The surface our binder covers is a patch of helices and loops, with aromatic side chains on display and charged residues nearby. It belongs to a DinB family protein from an unclassified Microbacterium.

Here is the target: MTDLIALLRRRHTIANSLYLDLLDALPPDRLRARLPGVRSSPVSNHFWCVVGARESYVRAARAGSWQGFDCSLADDEDADQVRAALEQSAAEVDAWLGELDPGDADSIEVALRLLEHETQHHGQLIRYLYAVPLPVPASWVQRYVLEPE

And here is our starting minibinder, 90 residues long: MKSNEEQKKAKAEIAREARENAEELLEFIKENDLSAEEIEEFIDLLDRKSGAFMENYYFFGMDEDDFKDYDEFYELVDKAEDVLAEKAKQ

The predicted pose of the binder on its target:
């Protein structure tokens, strides 16, 4: 039998490792990069949103109600701050997941929605990898079967 | 999680607060001369406010009662972006 909490923790850990790999591959000035020719957020905003969702979803689950979106990452154009925020927010998610009762359907639903949010941003960022272009980390090539130029 | 009705009330309150903040921001942008650097800072701020506002609906889901609040907020954001674009031409 697969342990549901262990599976969720593993999937969240994998999702975060991809963000850290991408951040490690980026020259710092690429945090401001946007998709050419279309209205888009900078890469930095994707990281900001990911960190904020982690913090906001866990806060909502613990409070039993949505408390609004808020993000502790002050400067999303500072790669060191982005890295620290990704690592800290991932640790908070993992600690929260480790507290969950597998029978708590509401909390499991929040954990699943947060994982969807993680991977939805991965999908958006793949467009940036091709279109800007950005350096494509090996882990992203493997995970998403990409053909980088 | 709290009842659906309590969450719906929370969502409406969040939308009202976001709209009020966007109105204040739009007014500030309209009333002040802005440097090129300040214009970029306000563009980034609007991107964050837009993202944060959308996340409320991503979490809850969106129903017909939400469309008015959604449209009113993004109308304010669009106006603020238009003013910033016009100032950038100076």
């Amino acid at each position: 039998m697969t342990d549901l909490i262990a599976l969720l923790r593993r999937r969240h850990t994998i999702a975060n490792s991809l963000y850290l790999d991408l951040l490690d591959a980026l020259p710092p000035d690429r945090l401001r990069a946007r998709l050419p020719g279309v209205r888009s957020s900078p890469v930095s905003n994707h990281f900001w949103c990911v960190v904020g969702a982690r913090e906001s979803y866990v806060r909502a689950a613990r409070a039993g109600s949505w408390q609004g979106f808020d993000c502790s990452l002050a400067d999303d154009e500072d790669a060191d701050q982005v890295r620290a925020a990704l690592e800290q927010s991932a640790a908070e998610v993992d600690a929260w997941l480790g507290e969950l009762d597998p029978g708590d359907a509401d909390s499991i639903e929040v954990a699943l929605r947060l994982l969807e949010h993680e991977t939805q941003h991965h999908g958006q960022l793949i467009r940036y990898l091709y279109a800007v272009p950005l350096p494509v980390p090996a882990s992203w090539v493997q995970r998403y079967v990409l053909e980088p130029e | 999680m709290k009842s659906n009705e309590e969450q719906k009330k929370a969502k409406a309150e969040i939308a009202r607060e976001a709209r009020e903040n966007a109105e204040e921001l739009l007014e500030f942008i309209k009333e002040n001369d802005l440097s090129a650097e300040e214009i970029e800072e306000f563009i980034d701020l609007l991107d964050r406010k837009s993202g944060a506002f959308m996340e409320n609906y991503y979490f809850f889901g969106m129903d017909e009662d939400d469309f008015k609040d959604y449209d009113e907020f993004y109308e304010l954001v669009d106006k603020a972006e238009d003013v910033l674009a016009e100032k950038a031409k100076q």

Every structure, and every verdict on whether binding rises, falls or holds, is computed rather than measured. Mutations are always in the binder, and each design is built on the best one so far, which I call the parent.

We begin with M1R and R48Y. Met1, in the binder's opening loop, touches the target's Gly64, Ser65 and Asp106. Arg48, on helix 2, lies against target Trp48 and forms a salt bridge with Asp76. Set against the parent, the predicted affinity comes out about even, so the parent stays. Arg1 touches only Asp106, while Tyr48 keeps Trp48 and hydrogen-bonds to Asp76, which may let it stand in for arginine.

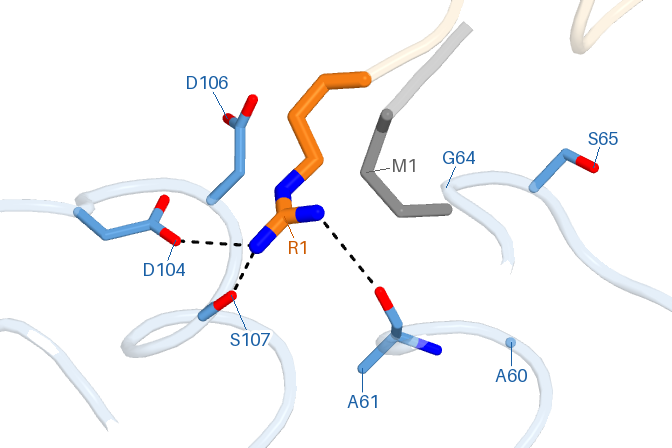
M1R near target Gly64, Ser65 and Asp106, with the old side chain gray, the new one orange and target residues blue. In every panel, a dashed line is a polar contact in that particular model; the description keeps to bonds found in a majority of the models.

Next come E41G and F60L, both on helix 2. Glu41 has no lasting contact with the target, and Phe60 rests on target Trp66. The prediction is that this pair strengthens binding, and we carry both forward. Gly41 also lacks a partner, Leu60 still meets Trp66, and binder Asn56 gains a hydrogen bond to the backbone of target Phe69, though the opening loop loses some contacts. Perhaps the smaller leucine lets the helix settle, but we cannot divide the credit.

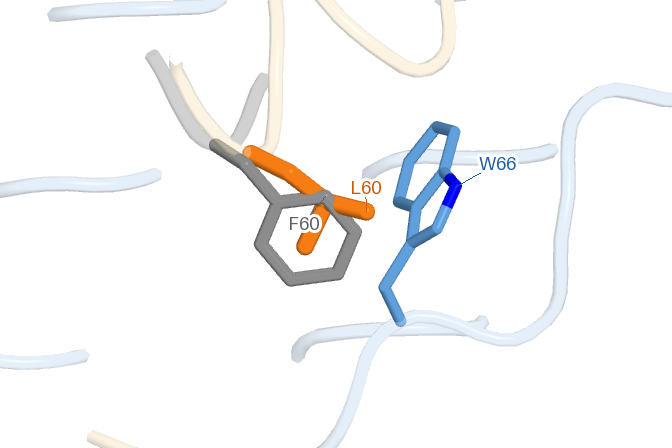
F60L beside target Trp66.

Now take R48F with D78Y. In this parent, Arg48 leans on target Trp48, and Asp78, on helix 3, pairs with target Arg39. The modelled complex seems far more loosely bound, so we drop both. No reliable pose emerges, and I can only suspect that removing these charges is costly.

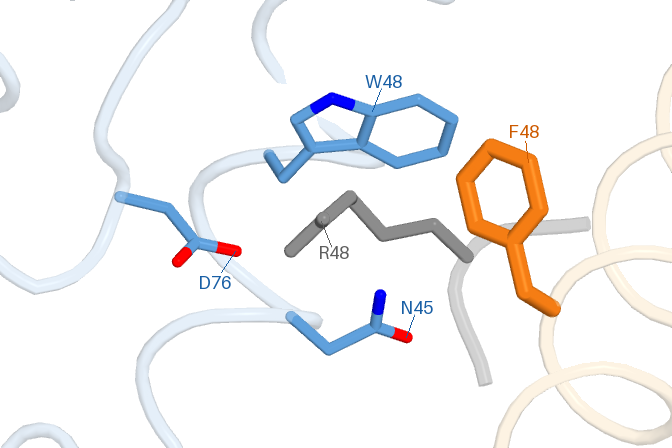
R48F with target Asn45, Trp48 and Asp76.

Suppose we pair R48F with F59M instead. Arg48 contacts target Trp48, while Phe59, on helix 2, sits against target Tyr57 and Trp66, its backbone bonded to Arg113. Predicted affinity falls steeply, and the parent stands. Phe48 touches Trp48 and Asp76, and Met59 reaches Tyr57, Trp66 and Val110. A flexible methionine may replace a ring poorly among aromatics, though either mutation could be responsible.

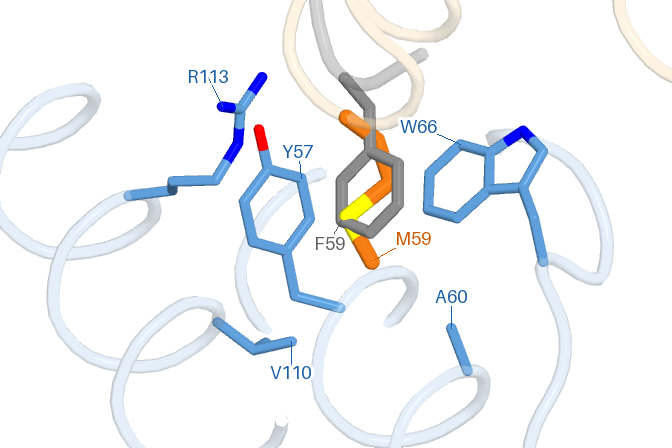
F59M among target Tyr57, Trp66, Val110 and Arg113.

The next design combines K2D and D47E. Lys2, in the opening loop, touches target Ser65, and Asp47, on helix 2, forms a salt bridge with target Arg34. Computed affinity is roughly level with the parent, which we keep. Both new residues hold the same partners, suggesting that the bridge tolerates a longer acid.

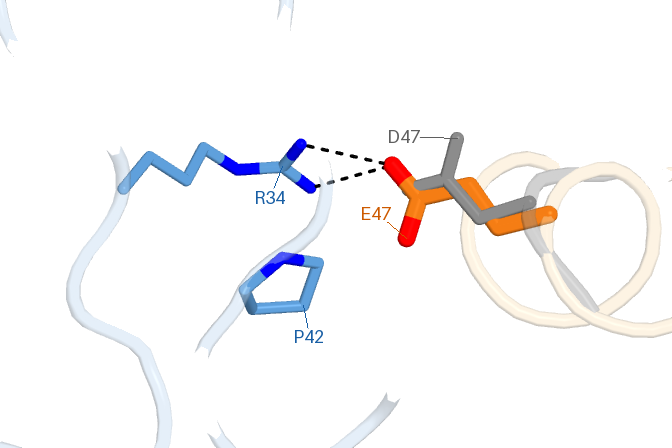
D47E near target Arg34 and Pro42.

What about K2D with A36P? Lys2 again starts against target Ser65, and Ala36, on helix 2, has no regular partner. I expect from the calculation that binding is essentially unchanged, and neither is kept. Asp2 still touches Ser65 and Pro36 finds no steady contact, so the charge at position 2 seems to matter little.

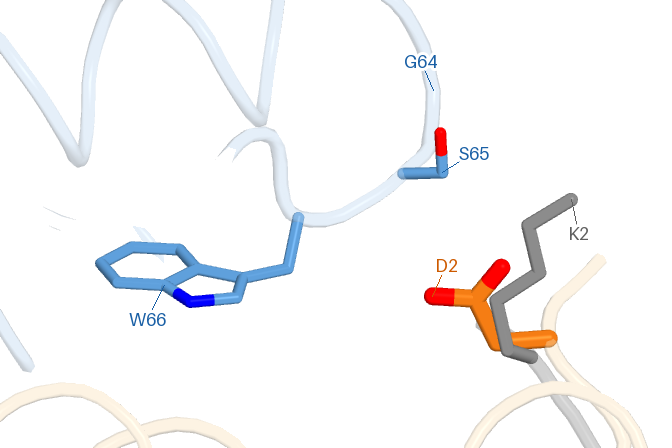
K2D beside target Gly64, Ser65 and Trp66.

Consider N56D with the reversion L60F. Asn56, on helix 2, hydrogen-bonds to target Trp66 and the Phe69 backbone, and both it and Leu60 lie against Trp66. The predicted complex looks much looser, with no dependable pose, and we discard it. Aspartate cannot donate a side-chain hydrogen bond as asparagine does, which may matter, but the reversion could contribute too.

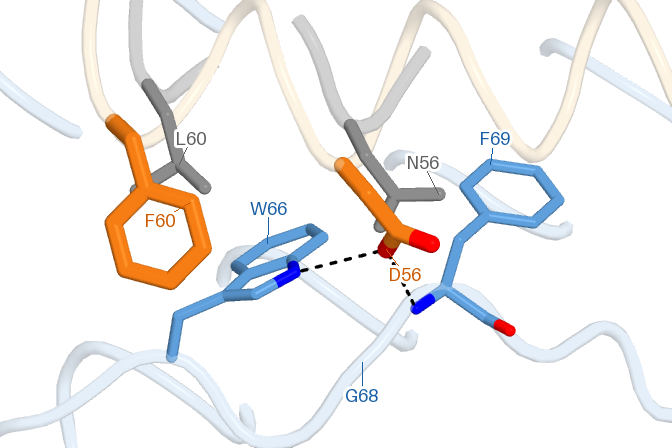
N56D and L60F with target Trp66, Gly68 and Phe69.

We turn to K2M and E55V. Lys2 touches target Ser65. Glu55, on helix 2, fits against target Cys49, Phe69 and His117, and hydrogen-bonds to that histidine. Computed affinity drops sharply, so the parent remains. Losing the histidine bond might hurt in this setting, but there is no trustworthy pose to check.

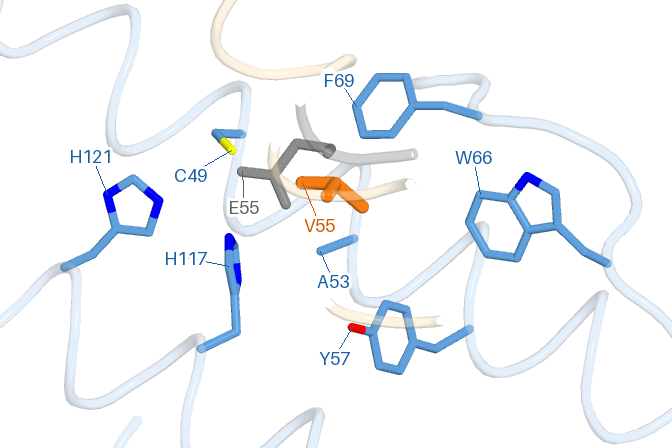
E55V among target Cys49, Trp66, Phe69 and His117.

Here are R48N and A52L. Arg48 rests on target Trp48, and Ala52, a helical turn along, meets both Trp48 and Phe69. In predicted affinity, this design finishes far behind the parent and is set aside. Its placement is uncertain. Leucine may crowd the rings, or asparagine may be too short to replace arginine.

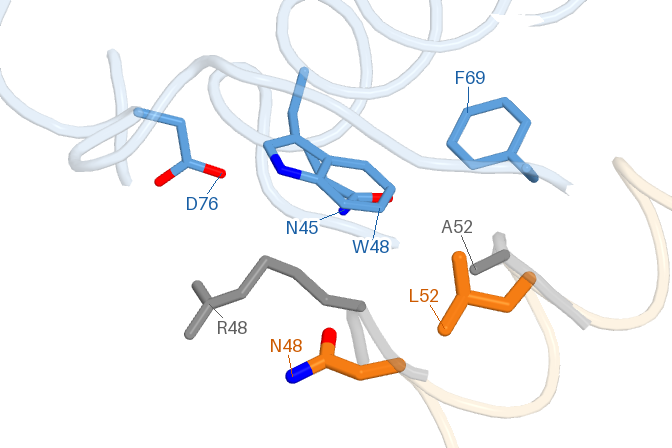
A52L and R48N near target Trp48, Phe69 and Asp76.

Now we try N56S and E81F. Asn56 bonds to target Trp66 and the Phe69 backbone, while Glu81, on helix 3, pairs with target Arg39. My reading of the model is that binding stays about the same, and so does our parent. Ser56 retains the Trp66 hydrogen bond, and Phe81 lies against Arg39. A small, neutral polar residue apparently serves at 56, and a charge at 81 looks optional.

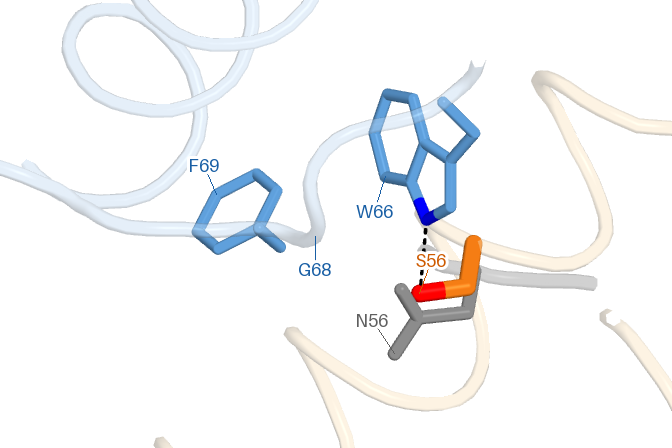
N56S with target Trp66, Gly68 and Phe69.

Take Y58Q and A85E. Tyr58, on helix 2, leans on target His117, and Ala85, on helix 3, has no steady partner. The modelled complex seems more tightly bound, and this becomes the parent. Gln58 hydrogen-bonds to target Gln120 and, through its own backbone, to Arg113. Glu85 forms a salt bridge with target Arg39. Either set of new polar contacts could explain the gain.

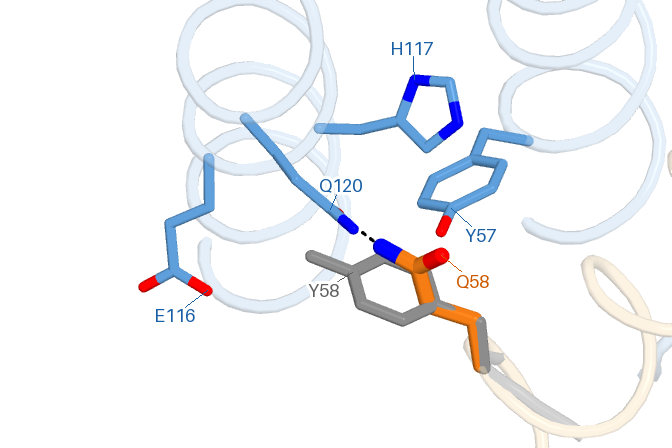
Y58Q near target Tyr57, His117 and Gln120.

Then we have D44K and E81H. Asp44, on helix 2, sits near another acid, target Glu77, while Glu81 touches and pairs with target Arg39. Predicted affinity increases, and both mutations go forward. Lys44 forms a salt bridge with Glu77, and His81 stays against Arg39 without one. Turning repulsion into attraction is the likely benefit, although it is not tested alone.

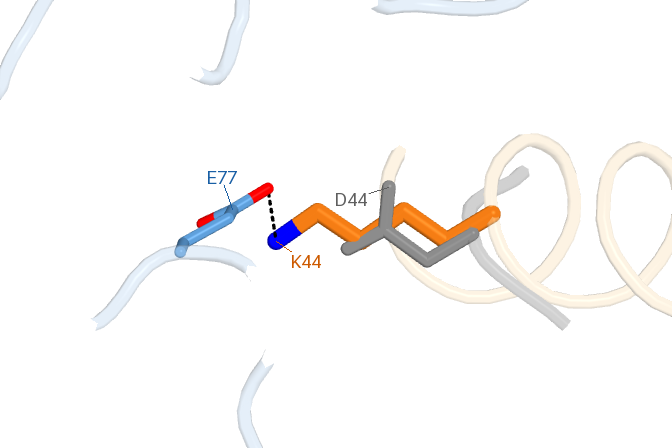
D44K beside target Glu77.

Let's look at A52G and L60R. Here Ala52 contacts target Phe69, and Leu60 covers target Trp66. Against the parent, computed affinity comes out far behind, so neither survives. Gly52 only grazes target Trp48 and Phe69, and Arg60 finds no stable partner. Lost nonpolar contact probably hurts, and glycine may also loosen the helix.

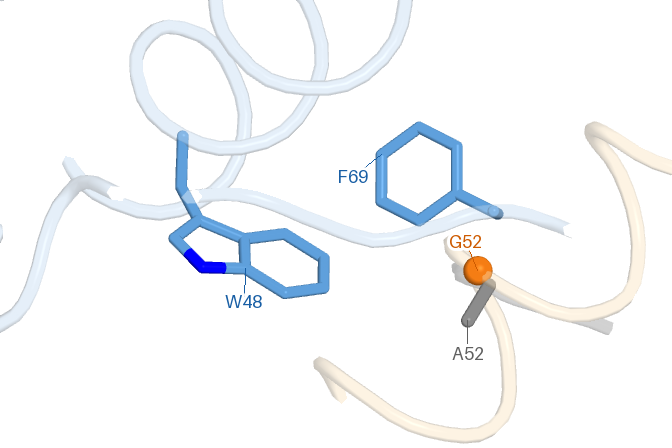
A52G with target Trp48 and Phe69.

Another design combines R48M and F59M. Arg48 now engages target Trp48, Asp76 and the Ala74 backbone, while Phe59 nestles among target Tyr57, Ala60, Trp66 and Val110. The calculation suggests much weaker binding, and we keep the parent. Met48 holds only Trp48, and Met59 loses Ala60 and Val110. Methionine seems to supply neither arginine's polar bonds nor the ring's fit.

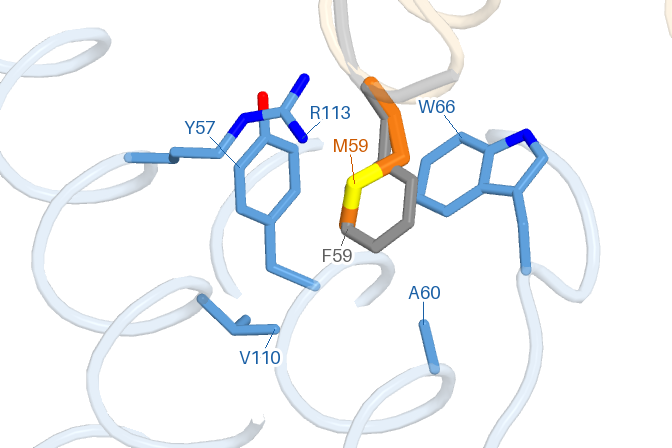
F59M among target Tyr57, Ala60, Trp66 and Val110.

How about A52V with E85N? Ala52 touches target Phe69, and Glu85 pairs with target Arg39. The predicted complex seems more loosely bound, and we leave it behind. Val52 meets target Trp48 and Phe69, but Asn85 lets go of Arg39, and binder Arg48 loses its bond to target Ala74. The missing salt bridge, the added bulk or both may be to blame.

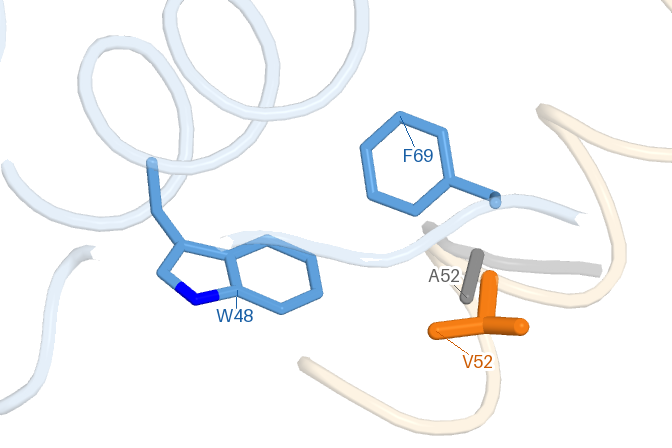
A52V with target Trp48 and Phe69.

We now apply K2M and E55V to the current parent. Lys2 touches target Ser65, and Glu55 contacts target Phe69 and hydrogen-bonds to His117. Predicted affinity rises, and we adopt both. Met2 reaches target Trp66 as well as Ser65, Val55 sits against Trp66 and Phe69, and the backbone of binder Asp47 bonds to target Asn45. More nonpolar contact around Trp66 plausibly helps. Remember that this same pair fares very badly on the earlier parent. Positions 44, 58, 81 and 85 now differ, and replacing Tyr58, which also touched His117, may change what suits position 55. The contacts do not settle it.

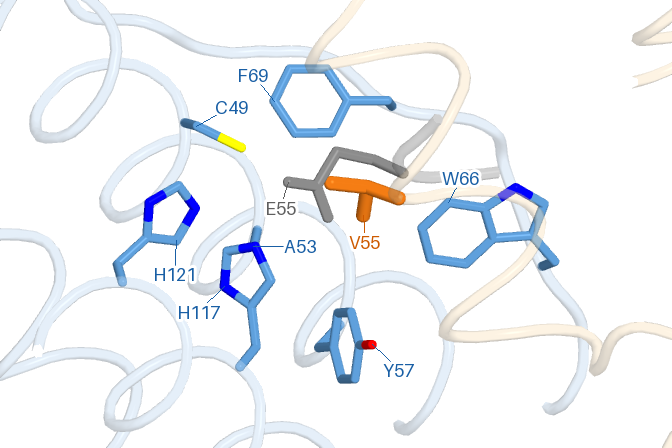
E55V among target Tyr57, Trp66, Phe69 and His117.

Consider K44H and F59D. Lys44 pairs with target Glu77, and Phe59 lies among target Tyr57, Ala60, Trp66 and Val110. Modelled affinity comes out far behind the parent, which stays. His44 hydrogen-bonds to target Asp76, Asp59 makes only a hydrogen bond to Tyr57, and binder Leu60 comes off Trp66. A charge in this hydrophobic pocket is probably costly, as the lost salt bridge may be.

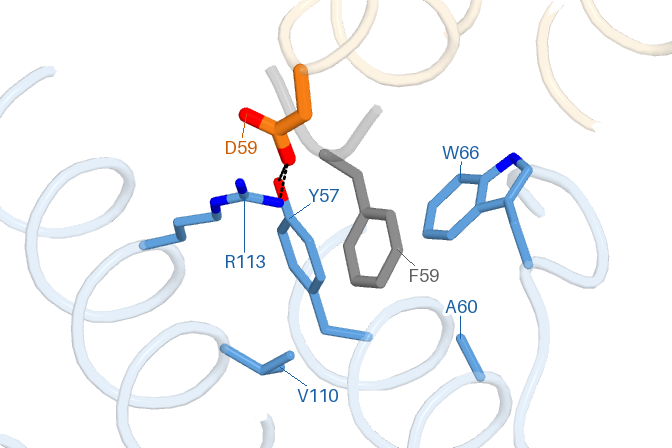
F59D among target Tyr57, Ala60, Trp66 and Val110.

The best design overall carries K2M, E41G, D44K, E55V, Y58Q, F60L, E81H and A85E. It is predicted to bind far better than the start, and its interface is modelled with confidence.

Here is its sequence: MMSNEEQKKAKAEIAREARENAEELLEFIKENDLSAEEIEGFIKLLDRKSGAFMVNYQFLGMDEDDFKDYDEFYELVDKAHDVLEEKAKQ

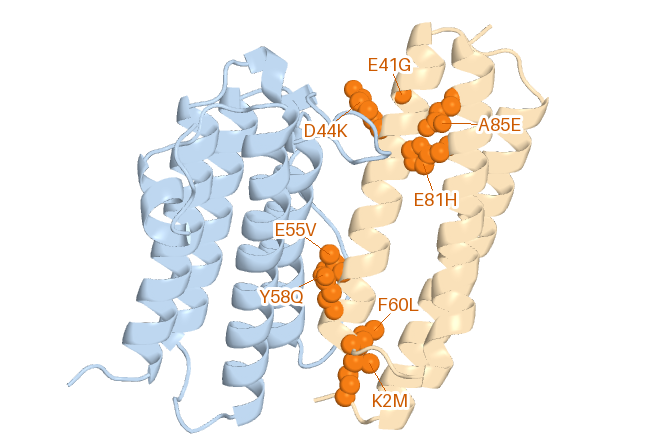
The whole final complex, with the target pale blue, the binder pale orange and side chains that differ from the start as orange spheres.

So what does this target want? Bearing in mind that the mutations come in pairs, the predictions favor a largely nonpolar face on helix 2. That means phenylalanine at 59, leucine at 60 against target Trp66, and a small alanine at 52 against target Trp48 and Phe69. Binder Met2 and Val55 add cover around Trp66, but are favored only on the later parent.

Around that core, the predictions favor neutral hydrogen-bonding side chains at 56 and 58, and complementary charges. Binder Lys44 faces target Glu77, an acid at 47 faces Arg34, and binder Arg48 spans Trp48 and Asp76. Acids at 78, 82 and 85 gather around target Arg39, while position 81 is more forgiving. The predictions discourage methionine or aspartate at 59, charges at 56 or 60, shrinking or enlarging residue 52, losing the acids at 78 or 85, and side chains at 48 that lack either the reach or the polar tip to bond with target Asp76.